# Designing a minibinder against a ribbon-helix-helix protein

The target is a ribbon-helix-helix domain-containing protein from an Alphaproteobacteria bacterium, possibly just one domain of it: MSLIQEDIKRTSKLLAIRIDGERTTVRLFDSEIKALNRICLETNTSMSEFCSAAARDPRRQEHTLTGKLRGAVISFLLDQWKPV

The starting design is a 93-residue minibinder: SSKTRDKMIKELFEAFSNLNEPEYDEVLEILLKIYKKINKKNSEMDDSEFTKEQAQQVIEELSEEFKKSSSPRVRRFIRLFIRFIRKIYGIKD

In silico complex, binder last:
């Protein structure tokens, strides 16, 4: 089951952002960038603001900025389940 | 039960972190789709509590995604997510 189409649809690119005022770049998959854009739109936050909060979160244990951003996106989406 | 929710979210996060790249992308698209439906028009308003009816709707959507997916690890993640929602909101099969 080697589905070349799965590999073809997965792309990554460099995203230029500011982390606490400093310009930086991270390599993320297109789906991750799409998720970031949607989250920022839905929450009325800038991408720099969301990414800075993720980069500074002391509870994030990932070793790289990319890892922290990926984890923050997933955690945000999963944390939408708030029971009554 | 905030402790129970946090424990189950950690379990889901760990399952999510074991996915390969195409599986990660598939799950992320599913989660984003459901997030958009839940937060459509995103009222900041305080019917902020997620209703049992909304949870049931999400379970139905996750079940459809389960049927569509060919990846065993993605299907397992979806099953865990459905279980999580059912336990949190007291929804039986």
């Amino acid at each position: 089951m080697s589905l070349i189409q799965e590999d073809i649809k997965r792309t990554s690119k460099l995203l230029a952002i500011r982390i606490d005022g400093e310009r930086t770049t991270v390599r993320l998959f297109d789906s991750e960038i799409k998720a970031l854009n949607r989250i920022c739109l839905e929450t009325n936050t800038s991408m720099s603001e969301f990414c800075s909060a993720a980069a500074r979160d002391p509870r994030r244990q990932e070793h790289t900025l990319t890892g922290k951003l990926r984890g923050a996106v997933i955690s945000f989406l999963l944390d939408q389940w708030k029971p009554v | 039960s905030s402790k129970t929710r946090d424990k189950m979210i950690k379990e889901l996060f760990e399952a999510f972190s074991n996915l390969n790249e195409p599986e990660y992308d598939e799950v992320l698209e599913i989660l984003l789709k459901i997030y958009k439906k839940i937060n459509k028009k995103n009222s900041e308003m305080d019917d902020s509590e997620f209703t049992k009816e909304q949870a049931q709707q999400v379970i139905e959507e996750l079940s459809e995604e389960f049927k569509k997916s060919s990846s065993p690890r993605v299907r397992r993640f979806i099953r865990l997510f459905i279980r999580f929602i059912r336990k949190i909101y007291g929804i039986k099969d």

The site is mostly helical. One stretch of the target, from S31 to T43, is rich in charges, while another presents the hydrophobic I74, F76, L77 and L78. Target F29 sits on a strand, and W81 lies in the loop at the chain's end. The binder lays helices 1 and 2 across this surface and gathers side chains from helices 2, 3 and 4 and a loop around target W81.

All structures and changes in binding described here come from computation, and none has been measured. Each trial makes substitutions in the incumbent, the best binder so far, and is compared with it.

## Helix 1 and the target's hydrophobic helix

What happens when I9A shortens a side chain in helix 1? Predicted affinity is lower. Binder I9 rests against target L78, and alanine may be too small to do the same, although its position is too uncertain to tell. The starting design remains the incumbent.

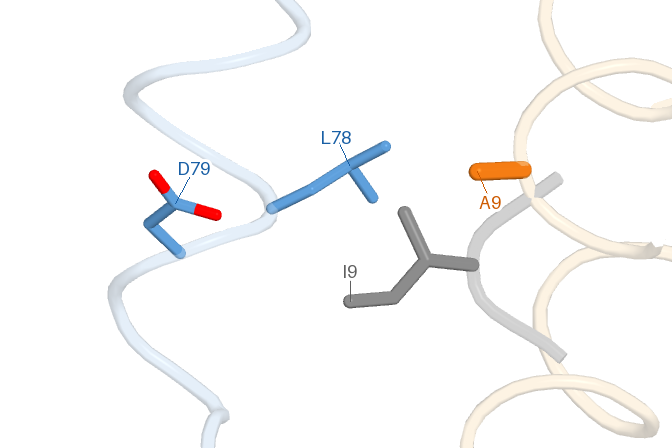
I9A near target L78 and D79, with the old side chain in gray, the new one in orange and target residues in blue. Only one of the repeated predictions is pictured each time, with dashes for its possible hydrogen bonds; only those that persist from model to model count as bonds in the text.

What does a larger ring do one turn along, in F13W? Predicted affinity is about the same. Tryptophan covers target G71 and I74 just as phenylalanine does, while binder L28 loses touch with target E32. The extra bulk finds no new partner and is not kept.

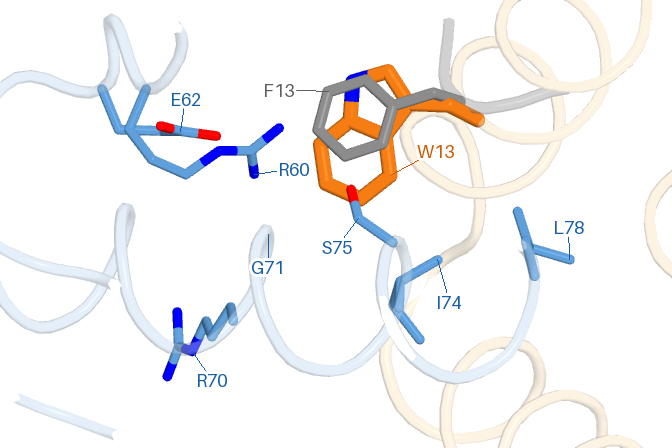
F13W with target G71, I74, S75 and L78 among the residues shown.

## Helix 2 and its neighbors

How does D25L fare in helix 2? Predicted affinity is much higher. The aspartate hydrogen-bonds to target S31, whereas the leucine lies against target F29. Binder E29 picks up a hydrogen bond to S31, and binder Y35 and N39 gain contact with target I39 and E42 respectively, though binder L28 leaves target A35.

The likely lesson is that an exposed aromatic ring is better served by a nonpolar neighbor than by a charge that must shed water, especially when another residue can satisfy the serine. D25L joins the incumbent.

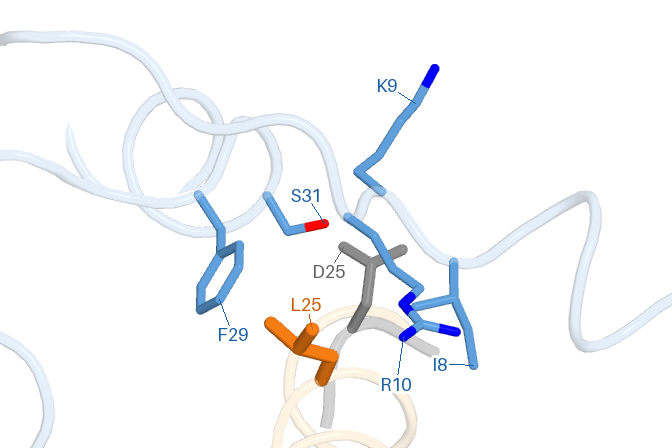
D25L beside target R10, F29 and S31.

What if two aromatic residues change together, in F13H/Y35T? The complex is predicted to be about as stable as before. In helix 1, histidine gives up target G71 but touches I74, S75 and L78. In helix 2, tyrosine spans target R38, I39, E42, F76, L77 and Q80, while threonine reaches only L77 and W81.

Elsewhere, binder L32 and F81 gain contacts and binder R5 loses its salt bridge to target D79. Gains and losses may cancel, but neither substitution can be judged separately, and the pair is set aside.

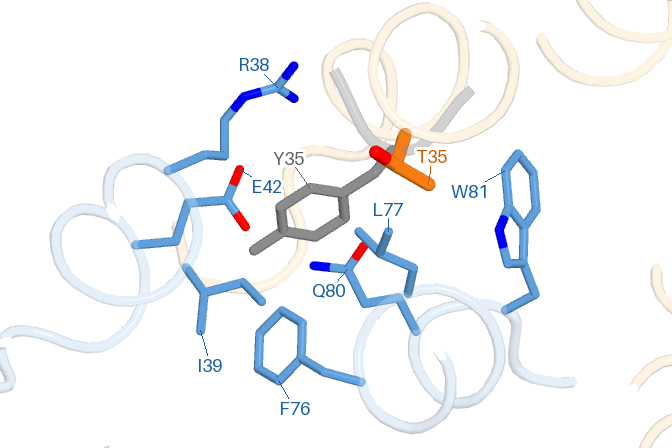
Y35T among target R38, I39, E42, F76, L77, Q80 and W81.

## Helix 4 at target W81

What comes of adding a hydroxyl in helix 4, with F81Y? It is predicted to destabilize the complex. Binder F81 sits against target W81; tyrosine keeps that contact, adds a hydrogen bond to it and touches target L78. Meanwhile binder R5 loses a hydrogen bond to the backbone of target D79. Perhaps burying a polar group in these greasy surroundings costs more than its new bond repays. Phenylalanine stays.

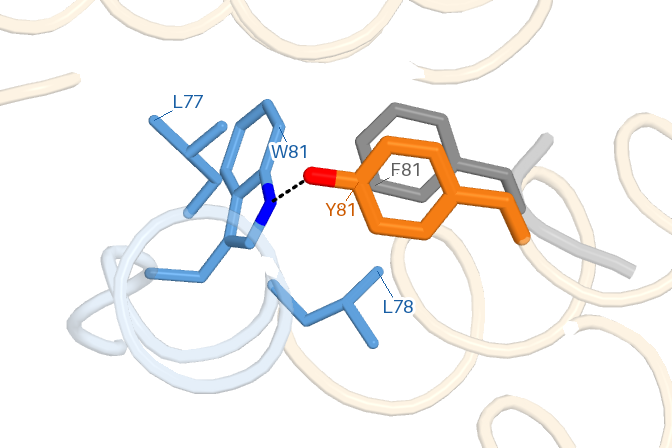
F81Y next to target L77, L78 and W81.

## Helix 2 along the target's charged face

Where does F16V/K36I leave the design? Predicted affinity is higher. In helix 1, valine keeps phenylalanine's contact with target I74. In helix 2, the lysine holds a positive charge close to target K34 and R38, while isoleucine still leans on R38 without that charge. Relief of repulsion is a plausible explanation, though the two substitutions are not tested apart. Both enter the incumbent.

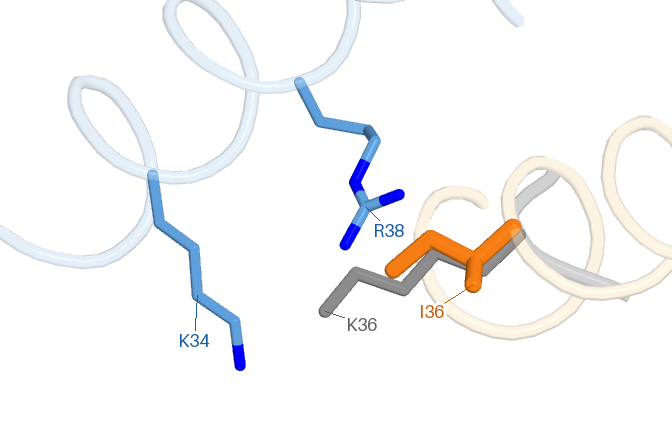
K36I facing target K34 and R38.

And what about removing a hydroxyl in helix 2, with Y24F? Predicted affinity is lower. Binder Y24 touches target E32 and I74 and hydrogen-bonds to E32. Phenylalanine lies against target R70 and I74 but cannot make that bond. This hydroxyl has a carboxylate for a partner, which probably explains its value, and the incumbent retains it.

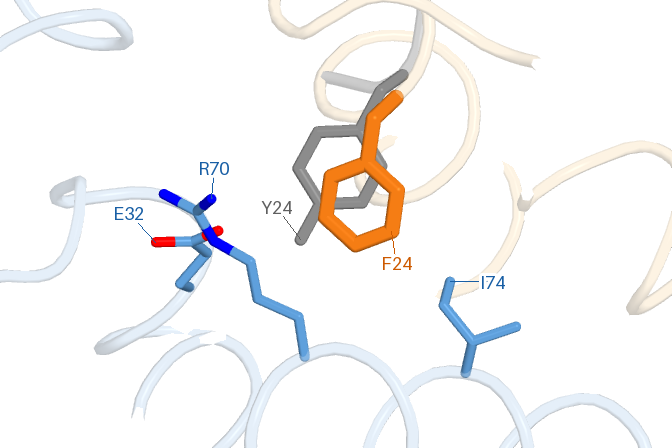
Y24F with target E32, R70 and I74.

What do two lysines bring, in S17K/N39K? Predicted affinity hardly moves. Position 17 in helix 1 has no lasting contact with the target as either residue. At position 39 in helix 2, lysine touches target E42 as asparagine does, with no salt bridge despite their opposite charges. Neither is kept.

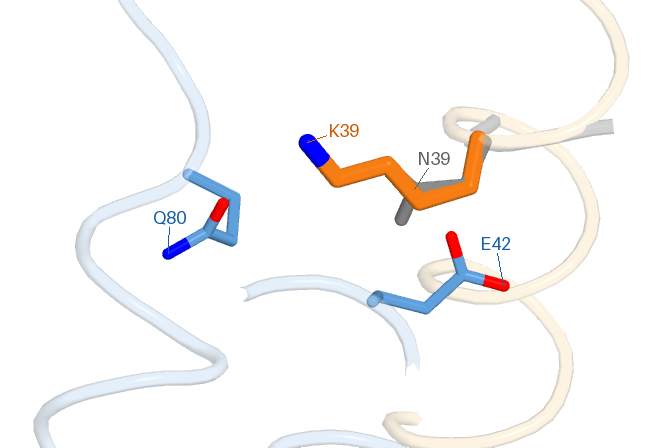
N39K, from S17K/N39K, near target E42 and Q80.

Does the answer differ for N39K/D47T? The complex is again predicted to be about equally stable. The lysine simply rests against target E42, and binder loop position 47 stays clear of the target before and after. Binder I38 loses contact with target W81 at no evident cost. The incumbent stands.

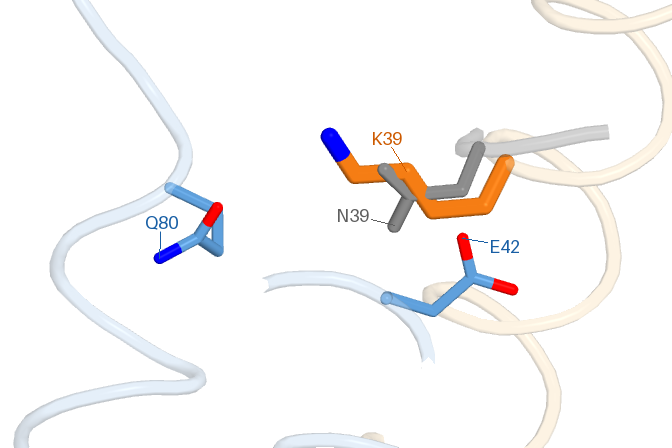
N39K, from N39K/D47T, near target E42 and Q80.

How about N39K/F50V, which also alters a loop residue at the interface? Predicted affinity is essentially unchanged. Lysine keeps the contact with target E42, and valine, like phenylalanine, reaches target W81. Binder I38 and Y89 lose touch with target W81 and V84 respectively. With no sign of benefit from a positive charge at position 39, this pair is also left out.

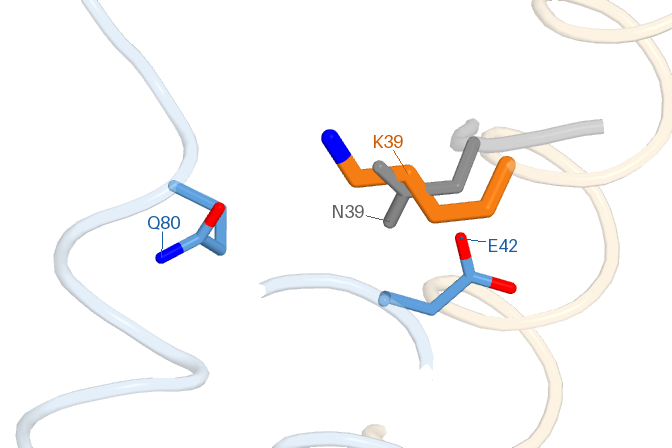
N39K, from N39K/F50V, near target E42 and Q80.

What follows from changing two places on helix 2, with Y24F/I36S? The pair is predicted to destabilize the complex greatly. Phenylalanine touches target E32, R70 and I74, but the hydrogen bond to E32 is gone. Serine hydrogen-bonds to target R38 in place of isoleucine's nonpolar contact. Binder L32 also loses R38, and binder Y35 loses target I39, despite some new contacts nearby.

Y24F alone does less damage to the same incumbent, so I36S probably adds to the loss. Arginine has a hydrocarbon stem as well as a charged tip, and covering that stem may be worth more here than bonding to it. Both substitutions are dropped.

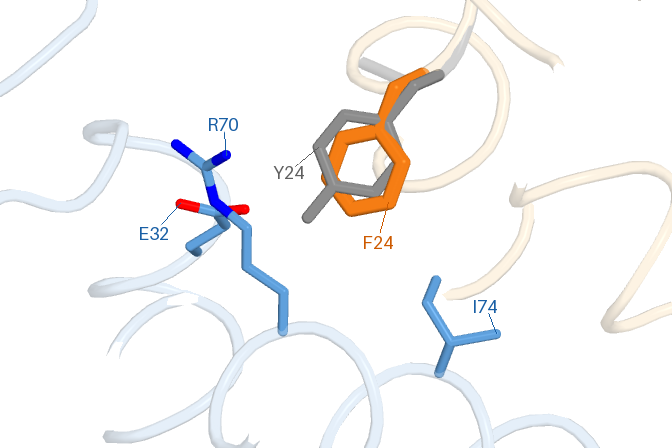
Y24F, from Y24F/I36S, with target E32, R70 and I74.

## The rim near target L78 and E42

What does I9V do in helix 1? Predicted affinity stays level. In this incumbent, binder I9 only grazes target L78 and D79, and valine does likewise. Set beside the earlier alanine, this suggests that a branched hydrophobic residue suffices, although the two trials start from different incumbents. Isoleucine remains.

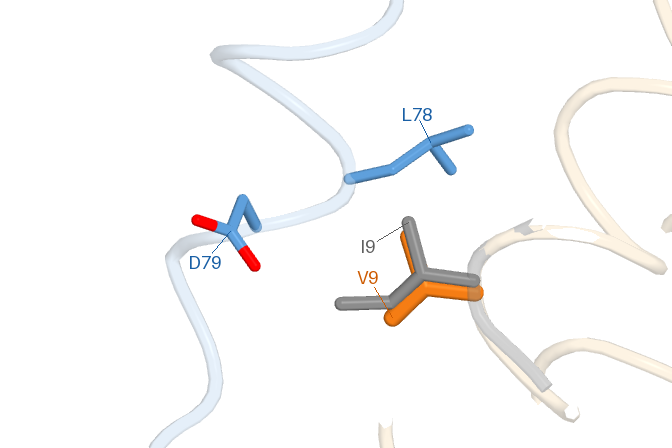
I9V near target L78 and D79.

And when an arginine in helix 2 accompanies it, in I9V/S43R? There is no clear change in predicted affinity. Valine again brushes target L78 and D79. Binder S43 has no stable partner on the target, whereas arginine forms a salt bridge with target E42. Salt bridges at an interface's edge compete with water, which may be why this one earns the pair no place in the incumbent.

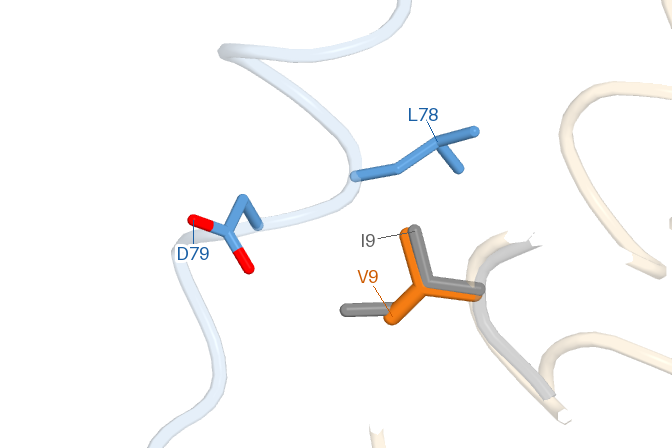
I9V, from I9V/S43R, near target L78 and D79.

How much does F77I in helix 4 matter? Very little, as far as predicted affinity goes. Binder F77 only skims target L78, and isoleucine makes no persistent contact, so there seems little to lose. The substitution is not adopted.

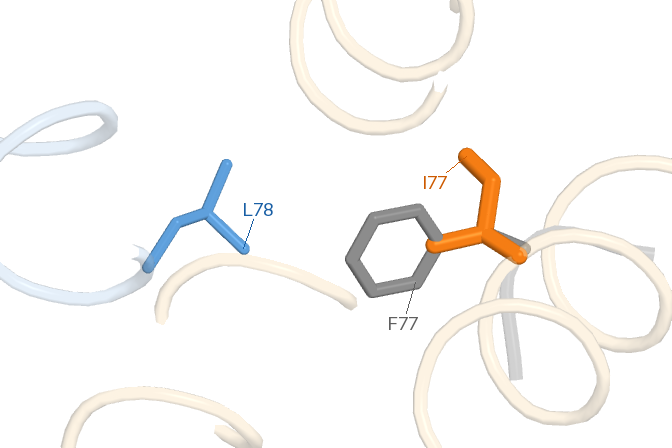
F77I near target L78.

## Around target W81, L78 and R10

What is the effect of a longer, flexible side chain in helix 3, with V58M? The complex is predicted to be neither more nor less stable. Valine and methionine both meet target W81, suggesting that either nonpolar shape will serve. Valine stays.

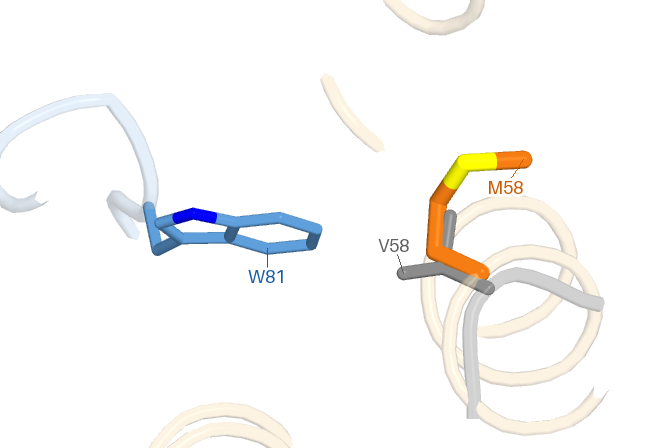
V58M beside target W81.

What about P22A, near the start of helix 2? Predicted affinity is much the same. Proline and alanine each make only glancing contact with target R10, so this position appears peripheral. The incumbent keeps its proline.

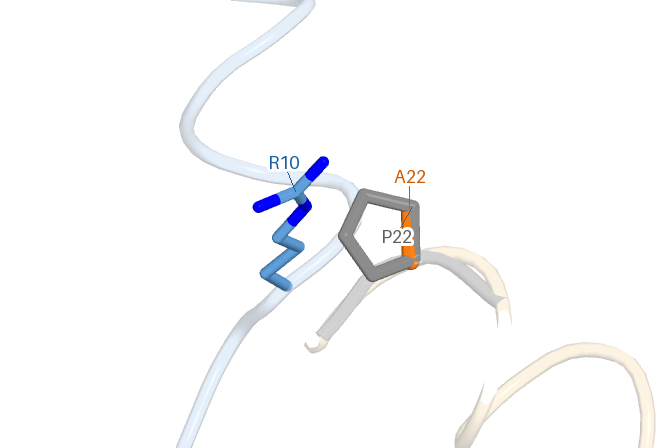
P22A near target R10.

How does the loop substitution F50V behave by itself? It leaves predicted affinity about where it is. Valine preserves the contact with target W81, although binder Y89 again loses target V84. An aromatic ring seems unnecessary here, but removing it brings no advantage, and F50 remains.

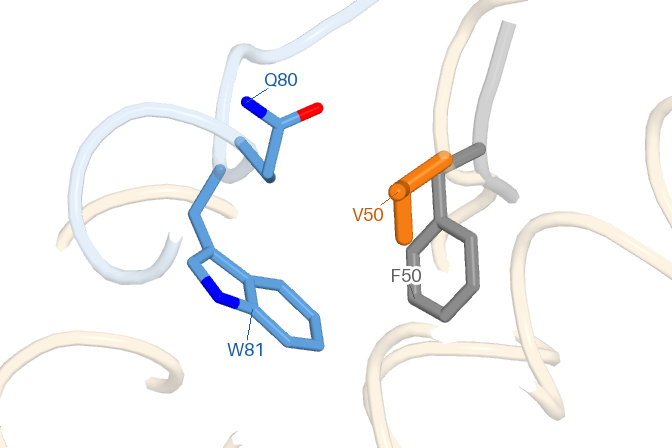
F50V near target Q80 and W81.

What results from L12R/F77I, in helices 1 and 4? Predicted affinity is lower. Binder L12 lies against target L78; arginine keeps that contact and adds a hydrogen bond to its backbone. Isoleucine at 77 again loses the faint contact with L78. Other hydrophobic contacts appear, but binder R5 loses its salt bridge to target D79 and its hydrogen bonds to the backbone of target D79 and W81.

Since F77I alone makes little difference, L12R is the likely cause. A second arginine on this face of helix 1 may displace R5, while also putting a charge beside a hydrophobic patch. The pair is discarded.

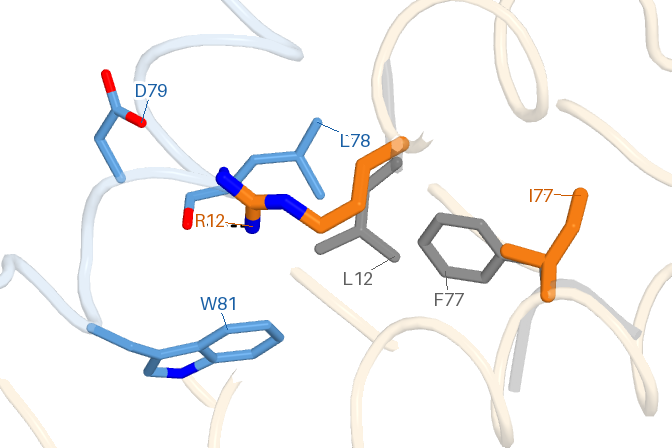
L12R/F77I with target L78, D79 and W81.

And what does F50I make of the loop position? Predicted affinity is comparable to the incumbent's. Isoleucine contacts target W81 as phenylalanine and valine do, consistent with a position that accepts several hydrophobic shapes. It is not carried forward.

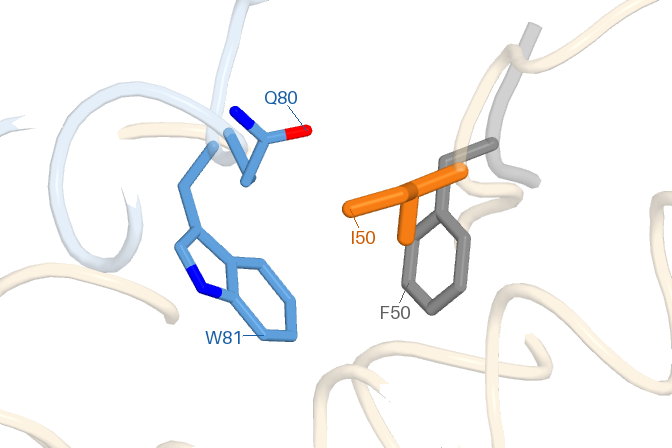
F50I near target Q80 and W81.

## What this target wants

The best design overall carries F16V/D25L/K36I, with a confidently modelled interface and a predicted affinity much higher than at the start: SSKTRDKMIKELFEAVSNLNEPEYLEVLEILLKIYIKINKKNSEMDDSEFTKEQAQQVIEELSEEFKKSSSPRVRRFIRLFIRFIRKIYGIKD

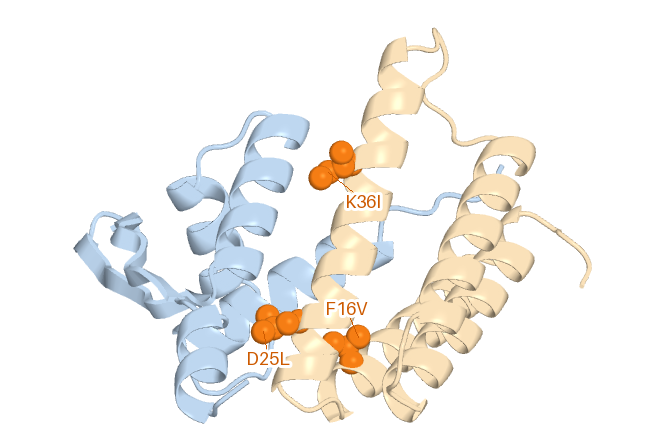
The final complex, with the target in pale blue, the binder in pale orange and the side chains that differ from the start as orange spheres.

The predictions favor a hydrophobic cradle for target W81, built from binder I34, I38, F50, V58, F81, F84, I85 and Y89. Positions 50 and 58 tolerate other nonpolar side chains, while position 81 prefers phenylalanine to tyrosine. Binder L12, F13 and V16 cover target L78 and I74, and position 9 appears to need more than alanine.

Along helix 2, the clearest gain comes from leucine at 25, against target F29. Isoleucine at 36 appears to suit target R38, and Y24 should keep its hydrogen bond to target E32. Binder Y35 makes broad contact, though its individual worth is unresolved. Binder R5 ties down target D79 and the nearby backbone, and seems worth protecting.

The predictions argue against aspartate at 25 and, less directly, against arginine at 12 and lysine or serine at 36. Extra positive charge near target E42 brings no clear benefit. A new hydrogen bond or salt bridge is not enough by itself: the favored binder puts nonpolar side chains on the target's nonpolar surfaces while preserving its well-placed polar contacts.